The target is ribosomal protein L7Ae/L30e/S12e/Gadd45 from the Terrabacteria group.

Target sequence: MLKPLGIANSARKLVSGTDFVVDAIRSNKAKLVFLANDASDNTKKKVRDKASFYGVEIIEDFDTNSLSKEIGKKNIKAIAIIDQGFANMFKK

Starting nanobody, numbered sequentially along the chain: EVQLVESGGGLVQAGGSLRLSCVASGIITDGTINAWYRQPPGNERDWVATIYKGYIFYADSVKGRFTVSRDNAKNTLYLQMNSLEPEDTATYYCWDNDNKIWGQGTLVTVSS

In silico complex, binder last:
Amino acid sequence: MLKPLGIANSARKLVSGTDFVVDAIRSNKAKLVFLANDASDNTKKKVRDKASFYGVEIIEDFDTNSLSKEIGKKNIKAIAIIDQGFANMFKK
Amino acid sequence: EVQLVESGGGLVQAGGSLRLSCVASGIITDGTINAWYRQPPGNERDWVATIYKGYIFYADSVKGRFTVSRDNAKNTLYLQMNSLEPEDTATYYCWDNDNKIWGQGTLVTVSS
Repeated sequence: MLKPLGIANSARKLVSGTDFVVDAIRSNKAKLVFLANDASDNTKKKVRDKASFYGVEIIEDFDTNSLSKEIGKKNIKAIAIIDQGFANMFKK
Repeated sequence: EVQLVESGGGLVQAGGSLRLSCVASGIITDGTINAWYRQPPGNERDWVATIYKGYIFYADSVKGRFTVSRDNAKNTLYLQMNSLEPEDTATYYCWDNDNKIWGQGTLVTVSS
């Protein structure tokens, strides 16, 4: 499920970090959002509210460690895919 | 352990074409995520193209000039490079995202 995330990171087609993800949602750059299921309630509310307002899909199936490891970082609570083609790799 | 071996690199004049091959020692299927990257001299490795199931993506700098494909029966990934420019000069690497394996690279030099 997370396999394409590493390629999207290397291709510079994602942003990571809660504030960067919120900015990408507000600017209509975010095509799909990953939100860590173990993120704080405040973090979840912040990301969920913006995604809902701008009509951006959220995937919450993965924890902080899984998301962070896949892109070679630590403590990443949110990731936004900013390319529609890469985002489509994750849809069911 | 799976290994990837690239071939087909060389010296080519601007405007020319090359076809790179990447042979995997393991099995490649439609569900395998494969990619090409390149590392220009003195620079970091940059993404070029990805193939996964029916999805094919290209970096903007190569779109329309490069074509990625694969032959699952031969466990081989291809990169057809047309209309080559000096800026395409780089060591080209294939990548198996499933196994997290890089090939050893093949050098492409495009002269003006």

Every structure and every change in binding described here comes from prediction, not measurement.

The first mutant, Y55->G with W95->L, is predicted to diminish binding. In the starting design, our template, Y55 in CDR2 lies against target N88 and M89 and hydrogen bonds to the N88 backbone, while W95 in CDR3 only grazes target I7. Glycine leaves no side chain for that packing, a plausible cost, but the mutant cannot be placed reliably on the target.

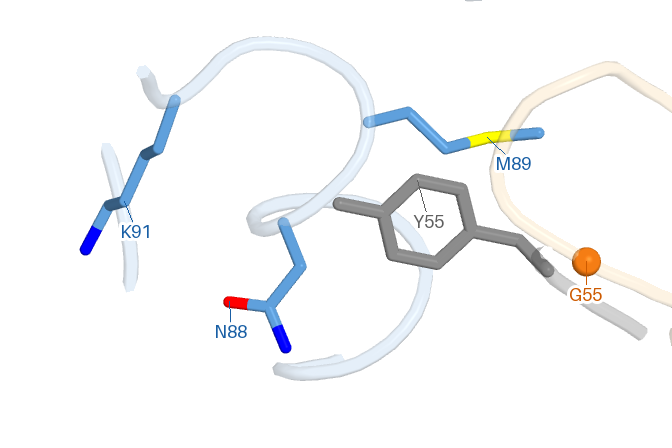
Y55->G beside target N88, M89 and K91, with the old side chain gray, the new one orange and target residues blue. Throughout, dashed lines are the polar contacts of just the one model drawn; a bond that most other predictions lack is treated as absent in the text.

Combining F57->G, N97->H and D98->E is computed to be unfavorable. F57 in CDR2 covers target G85, F86 and M89. In CDR3, N97 touches target I7 and hydrogen bonds to the backbone of target K3, whose side chain forms a salt bridge with binder D98. Two patches change at once, and without a dependable complex their effects cannot be separated.

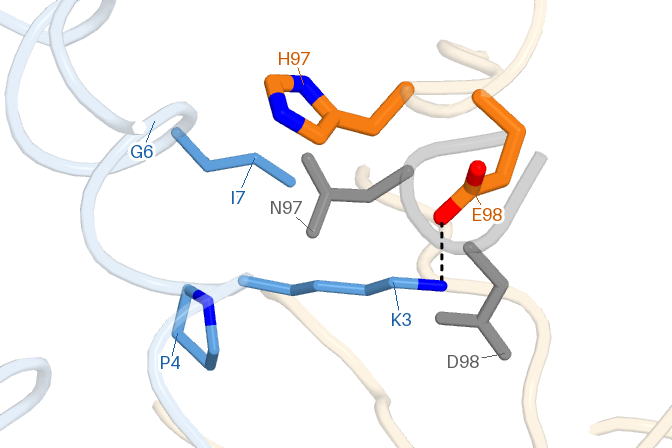
N97->H and D98->E near target K3, P4, G6 and I7.

I33->Y with F57->D is expected to reduce affinity. I33 in CDR1 nestles against target K3, P4 and I7, where tyrosine may be too bulky. Aspartate at binder position 57 would bring a charge to the nonpolar surface around target F86. Both explanations are inferences, since the mutant's position is uncertain.

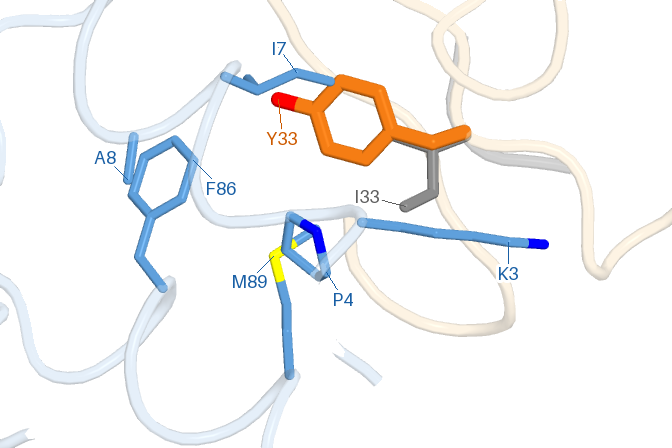
I33->Y, laid onto the template's pose, with target K3, P4, I7 and F86.

The CDR3 pair N97->Y and K100->L is predicted to be harmful. It replaces the asparagine that bonds to the target K3 backbone and removes the charge that pairs binder K100 with target E70. No convincing arrangement emerges to show whether the more hydrophobic replacements offer anything in return.

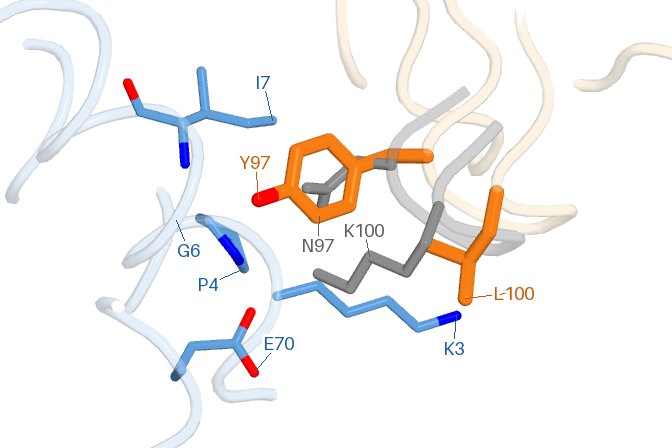
N97->Y and K100->L with target K3, P4, I7 and E70.

Together, A35->V, Y52->V and D98->P are predicted to be damaging. A35 in CDR1 only brushes target I7, whereas Y52 in CDR2 rests on target M89. Valine has less reach than tyrosine, and proline cannot keep the salt bridge to target K3 and may distort CDR3. The new contacts are unresolved.

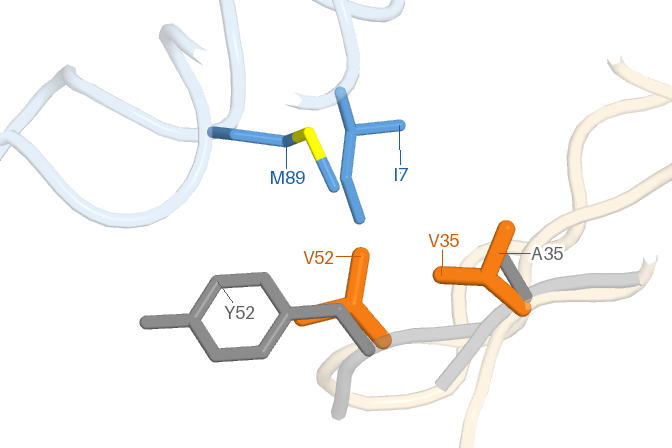
Y52->V and A35->V, overlaid on the template's pose, beside target I7 and M89.

T50->L with N97->I is predicted to diminish binding. Both T50, in CDR2, and N97 touch target I7, so aliphatic replacements look chemically reasonable, yet the mutant finds no well-defined placement. Losing the polar side chain near the target K3 backbone may contribute.

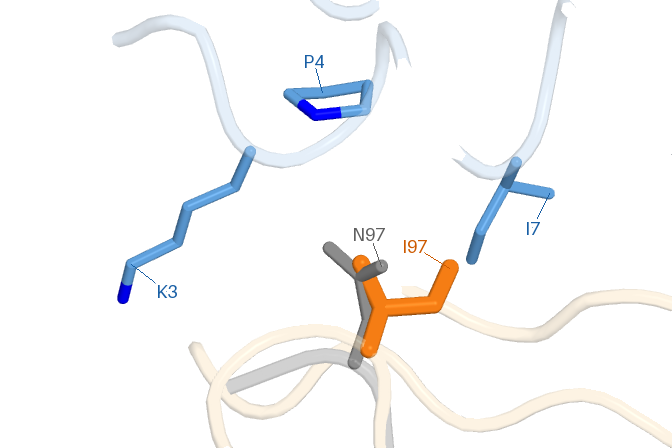
N97->I, superposed on the template's pose, near target K3, P4 and I7.

The substitutions I33->F and N97->W are computed to be unfavorable, so the starting design remains the template. The original residues both meet target K3 and I7. Two large rings could crowd that shared patch, although the modelled complex is too uncertain to show it.

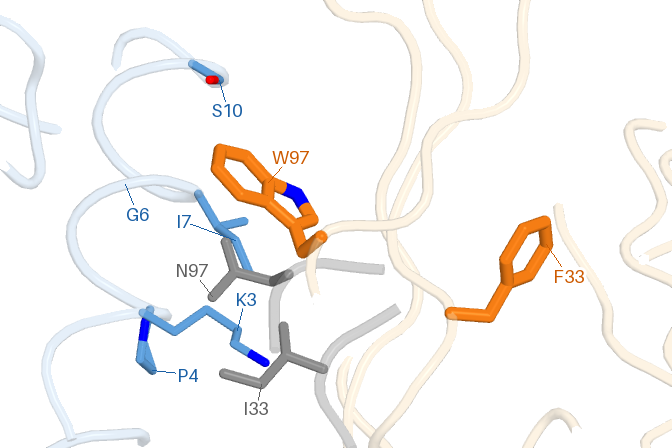
N97->W and I33->F around target K3, P4, I7 and S10.

I33->L, Y55->N and F57->S together are predicted to boost binding greatly. L33 keeps the contacts with target K3, P4 and I7, and N55 still lies on target N88 and M89, here without the backbone hydrogen bond. S57 gives up target M89, stays against G85 and F86, and hydrogen bonds to target D83.

Elsewhere, binder T50 now reaches target F86 and M89 and binder Y52 reaches target K3, while framework Y37 loses its packing against target S10. Trimming two aromatics may let CDR2 settle closer, though no single substitution can take the credit. All three enter the template.

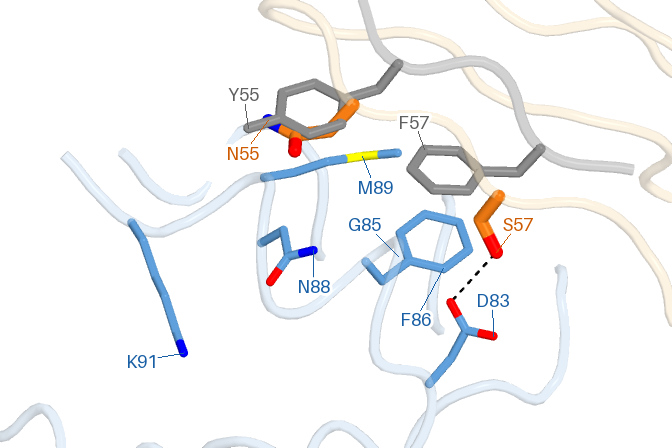
F57->S and Y55->N with target D83, G85, F86, N88 and M89.

S57->A with N97->H is expected to enhance affinity, and both are carried forward. A57 still sits on target G85 and F86 but loses the hydrogen bond to target D83, which instead forms a salt bridge with framework K63. H97 retains the contact with target I7. Binder T50 loses that same partner, and binder Y37 loses a hydrogen bond to target S10. The serine hydroxyl thus seems dispensable, and small size may be what matters at 57.

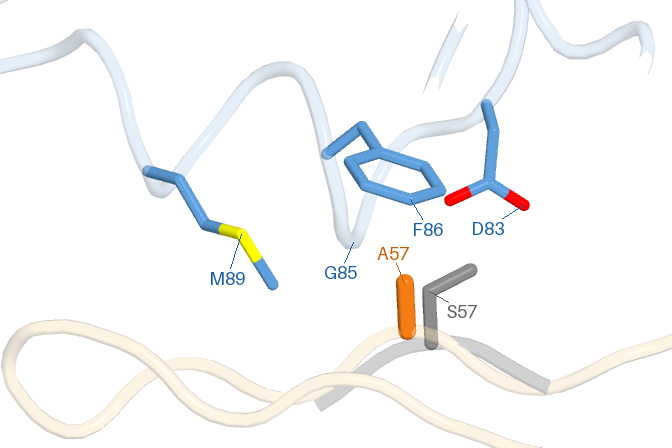
S57->A beside target D83, G85, F86 and M89.

The mutant carrying T50->S, Y58->L and D98->G is predicted to be very damaging. S50 keeps target F86 but no longer reaches M89, and G98 abandons the salt bridge with target K3. Y58 in CDR2 only skims target K13 and D83, and leucine skims D83 alone. Binder Y37 regains its hydrogen bond to target S10, but framework D60 comes close to the like-charged target D83. Lost packing and poorer electrostatics probably add up.

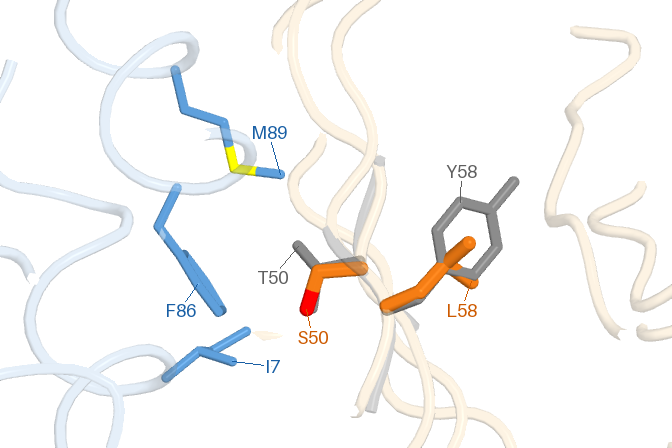
T50->S and Y58->L with target I7, F86 and M89.

T50->L with I56->T is predicted to be tolerated, with no clear gain, and the template stays. Leucine keeps target F86 and M89 and adds I7, while position 56 in CDR2 remains at the fringe of target G85 and M89. There is apparently room for a somewhat larger aliphatic residue at 50 in this template.

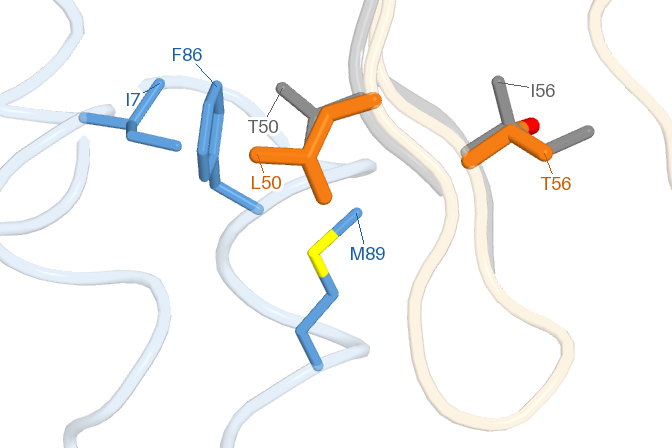
T50->L and I56->T near target I7, F86 and M89.

Introducing T50->W, Y52->F and D98->E is expected to reduce affinity sharply. T50 sits against target F86 and M89, where an indole may not fit. The other changes are milder, removing a hydroxyl from the ring on target K3, P4 and M89 and lengthening the acid paired with K3. No trustworthy complex is available to apportion the loss.

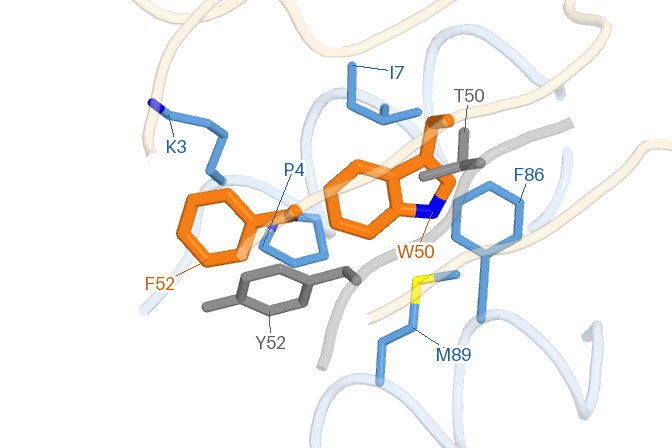
T50->W and Y52->F among target K3, P4, I7, F86 and M89.

N55->D, I56->M and D98->F are computed to be strongly unfavorable. In this template N55 hydrogen bonds to the target N88 backbone; if its amide is the donor, aspartate cannot stand in. Phenylalanine forfeits the salt bridge to target K3, while methionine replaces a residue with only marginal contacts. How this mutant would sit is unclear.

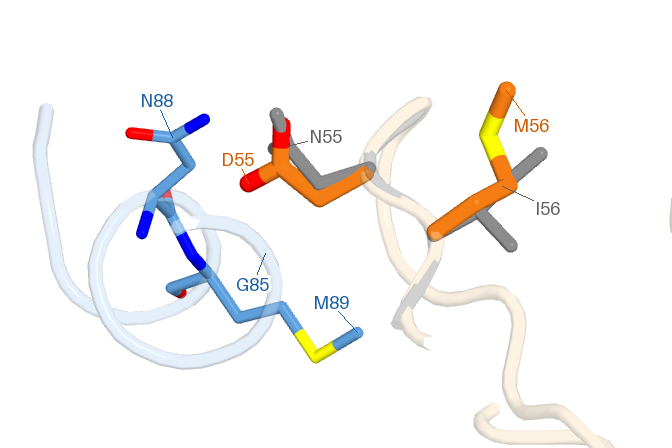
N55->D and I56->M, laid onto the template's pose, by target G85, N88 and M89.

T50->D with D98->E is predicted to be very harmful. A carboxylate at 50 would face the hydrophobic target F86 and M89, likely at a high cost in desolvation. Glutamate keeps the charge at 98 but could alter the geometry of pairing with target K3. The model is too ambiguous to confirm either idea.

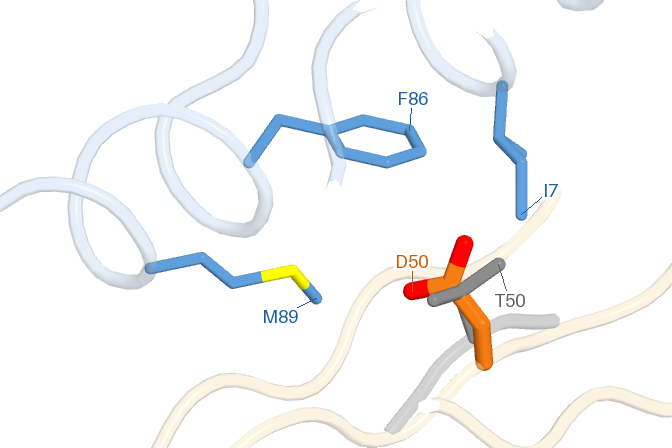
T50->D, overlaid on the template's pose, facing target I7, F86 and M89.

L33->Y, Y52->V and N55->D are predicted to diminish binding markedly. Binder L33 and Y52 share target K3 and P4, so enlarging one and shrinking the other reshapes that surface, while D55 adds a charge beside target N88 and M89. With no reliable placement, any of the three could be responsible.

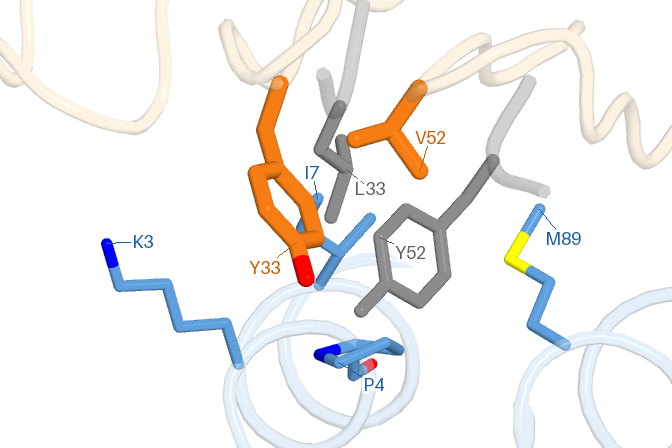
L33->Y and Y52->V with target K3, P4, I7 and M89.

The pair L33->V and I56->V is predicted to be advantageous and joins the template. V33 holds target K3 and P4 but releases I7, and V56 stays as peripheral as isoleucine was. Target K3 loses its contact with binder Y52 and now lies against binder D98, its salt-bridge partner. A shorter residue at 33 may help the lysine settle, but the contacts do not clearly explain the gain.

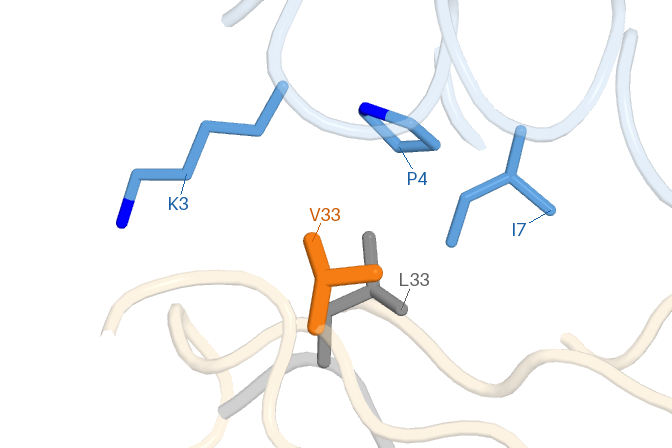
L33->V beside target K3, P4 and I7.

N55->D with V56->T is expected to reduce affinity severely. D55 still rests on target N88 and M89, and T56 still just brushes target G85 and M89, so the contacts offer no explanation. Both substitutions nearly preserve shape, and threonine at 56 appeared earlier in a tolerated mutant, which makes the new charge at 55 the likelier cause.

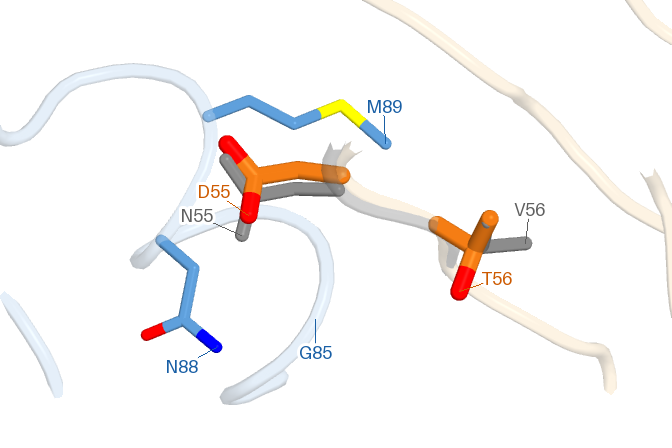
N55->D and V56->T near target G85, N88 and M89.

T50->V, Y52->R and N55->S are computed to be highly unfavorable, leaving the template unchanged. V50 adds target I7 to F86 and M89, S55 keeps target N88 and M89, and binder H97 gains packing against target K3. R52 stays on target M89 and hydrogen bonds to its backbone, but loses P4. The added contacts may fail to offset exchanging an aromatic ring for a flexible cation near target K3, though that change is not isolated.

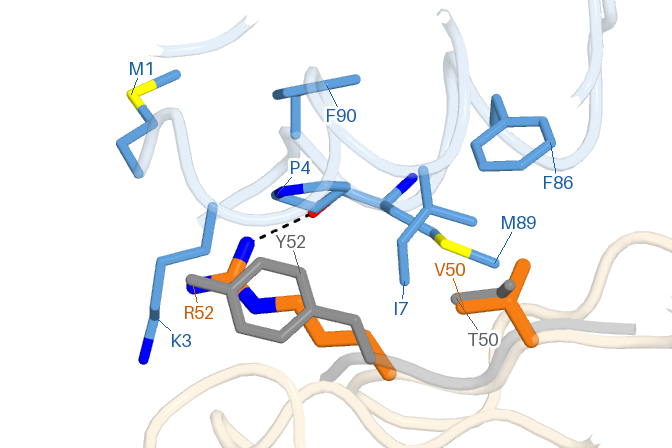
Y52->R and T50->V among target K3, P4, I7, F86 and M89.

The best design carries I33->V, Y55->N, I56->V, F57->A and N97->H. Its interface is modelled with confidence, and it is predicted to bind far better than the starting nanobody.

Final sequence: EVQLVESGGGLVQAGGSLRLSCVASGIITDGTVNAWYRQPPGNERDWVATIYKGNVAYADSVKGRFTVSRDNAKNTLYLQMNSLEPEDTATYYCWDHDNKIWGQGTLVTVSS

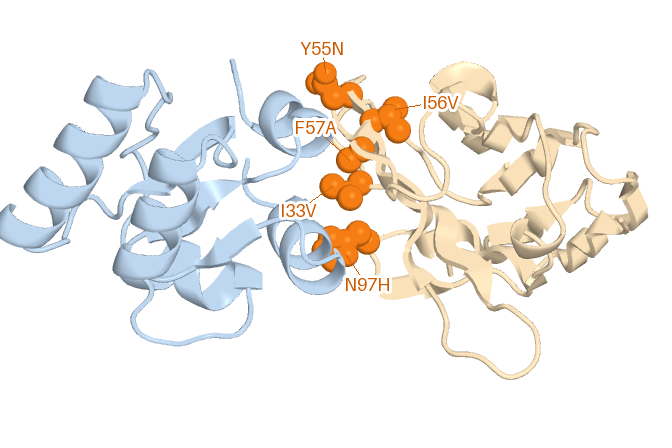
The whole final complex, with the target pale blue, the binder pale orange and side chains that differ from the start as orange spheres.

The predictions favor a binder that covers the target's hydrophobic helical surface, P4, I7, A11, F86 and M89, with compact side chains around two retained aromatics. Framework W47 lies on target I7, A11, K13 and F86, and binder Y52 spans target P4 and M89. Around them, the preferred residues are valine at 33 against target K3 and P4, alanine or serine at 57 over target G85 and F86, and neutral asparagine at 55 beside target N88. Binder position 50 suits threonine and can accept leucine, while 56 is peripheral.

At the rim, the predictions favor polar and charged partners. Target K3 takes a salt bridge from binder D98 and backbone-mediated hydrogen bonds with binder G31 and H97, while framework D60 and K63 pair with target K13 and D83, respectively.

Because substitutions always come in groups, the warnings are inferences. Predicted binding falls in every mutant with aspartate at binder position 50, 55 or 57, an aromatic at 33, tryptophan at 50, glycine at 55 or 57, a bulky hydrophobic residue at 97, or any replacement of Y52 or D98.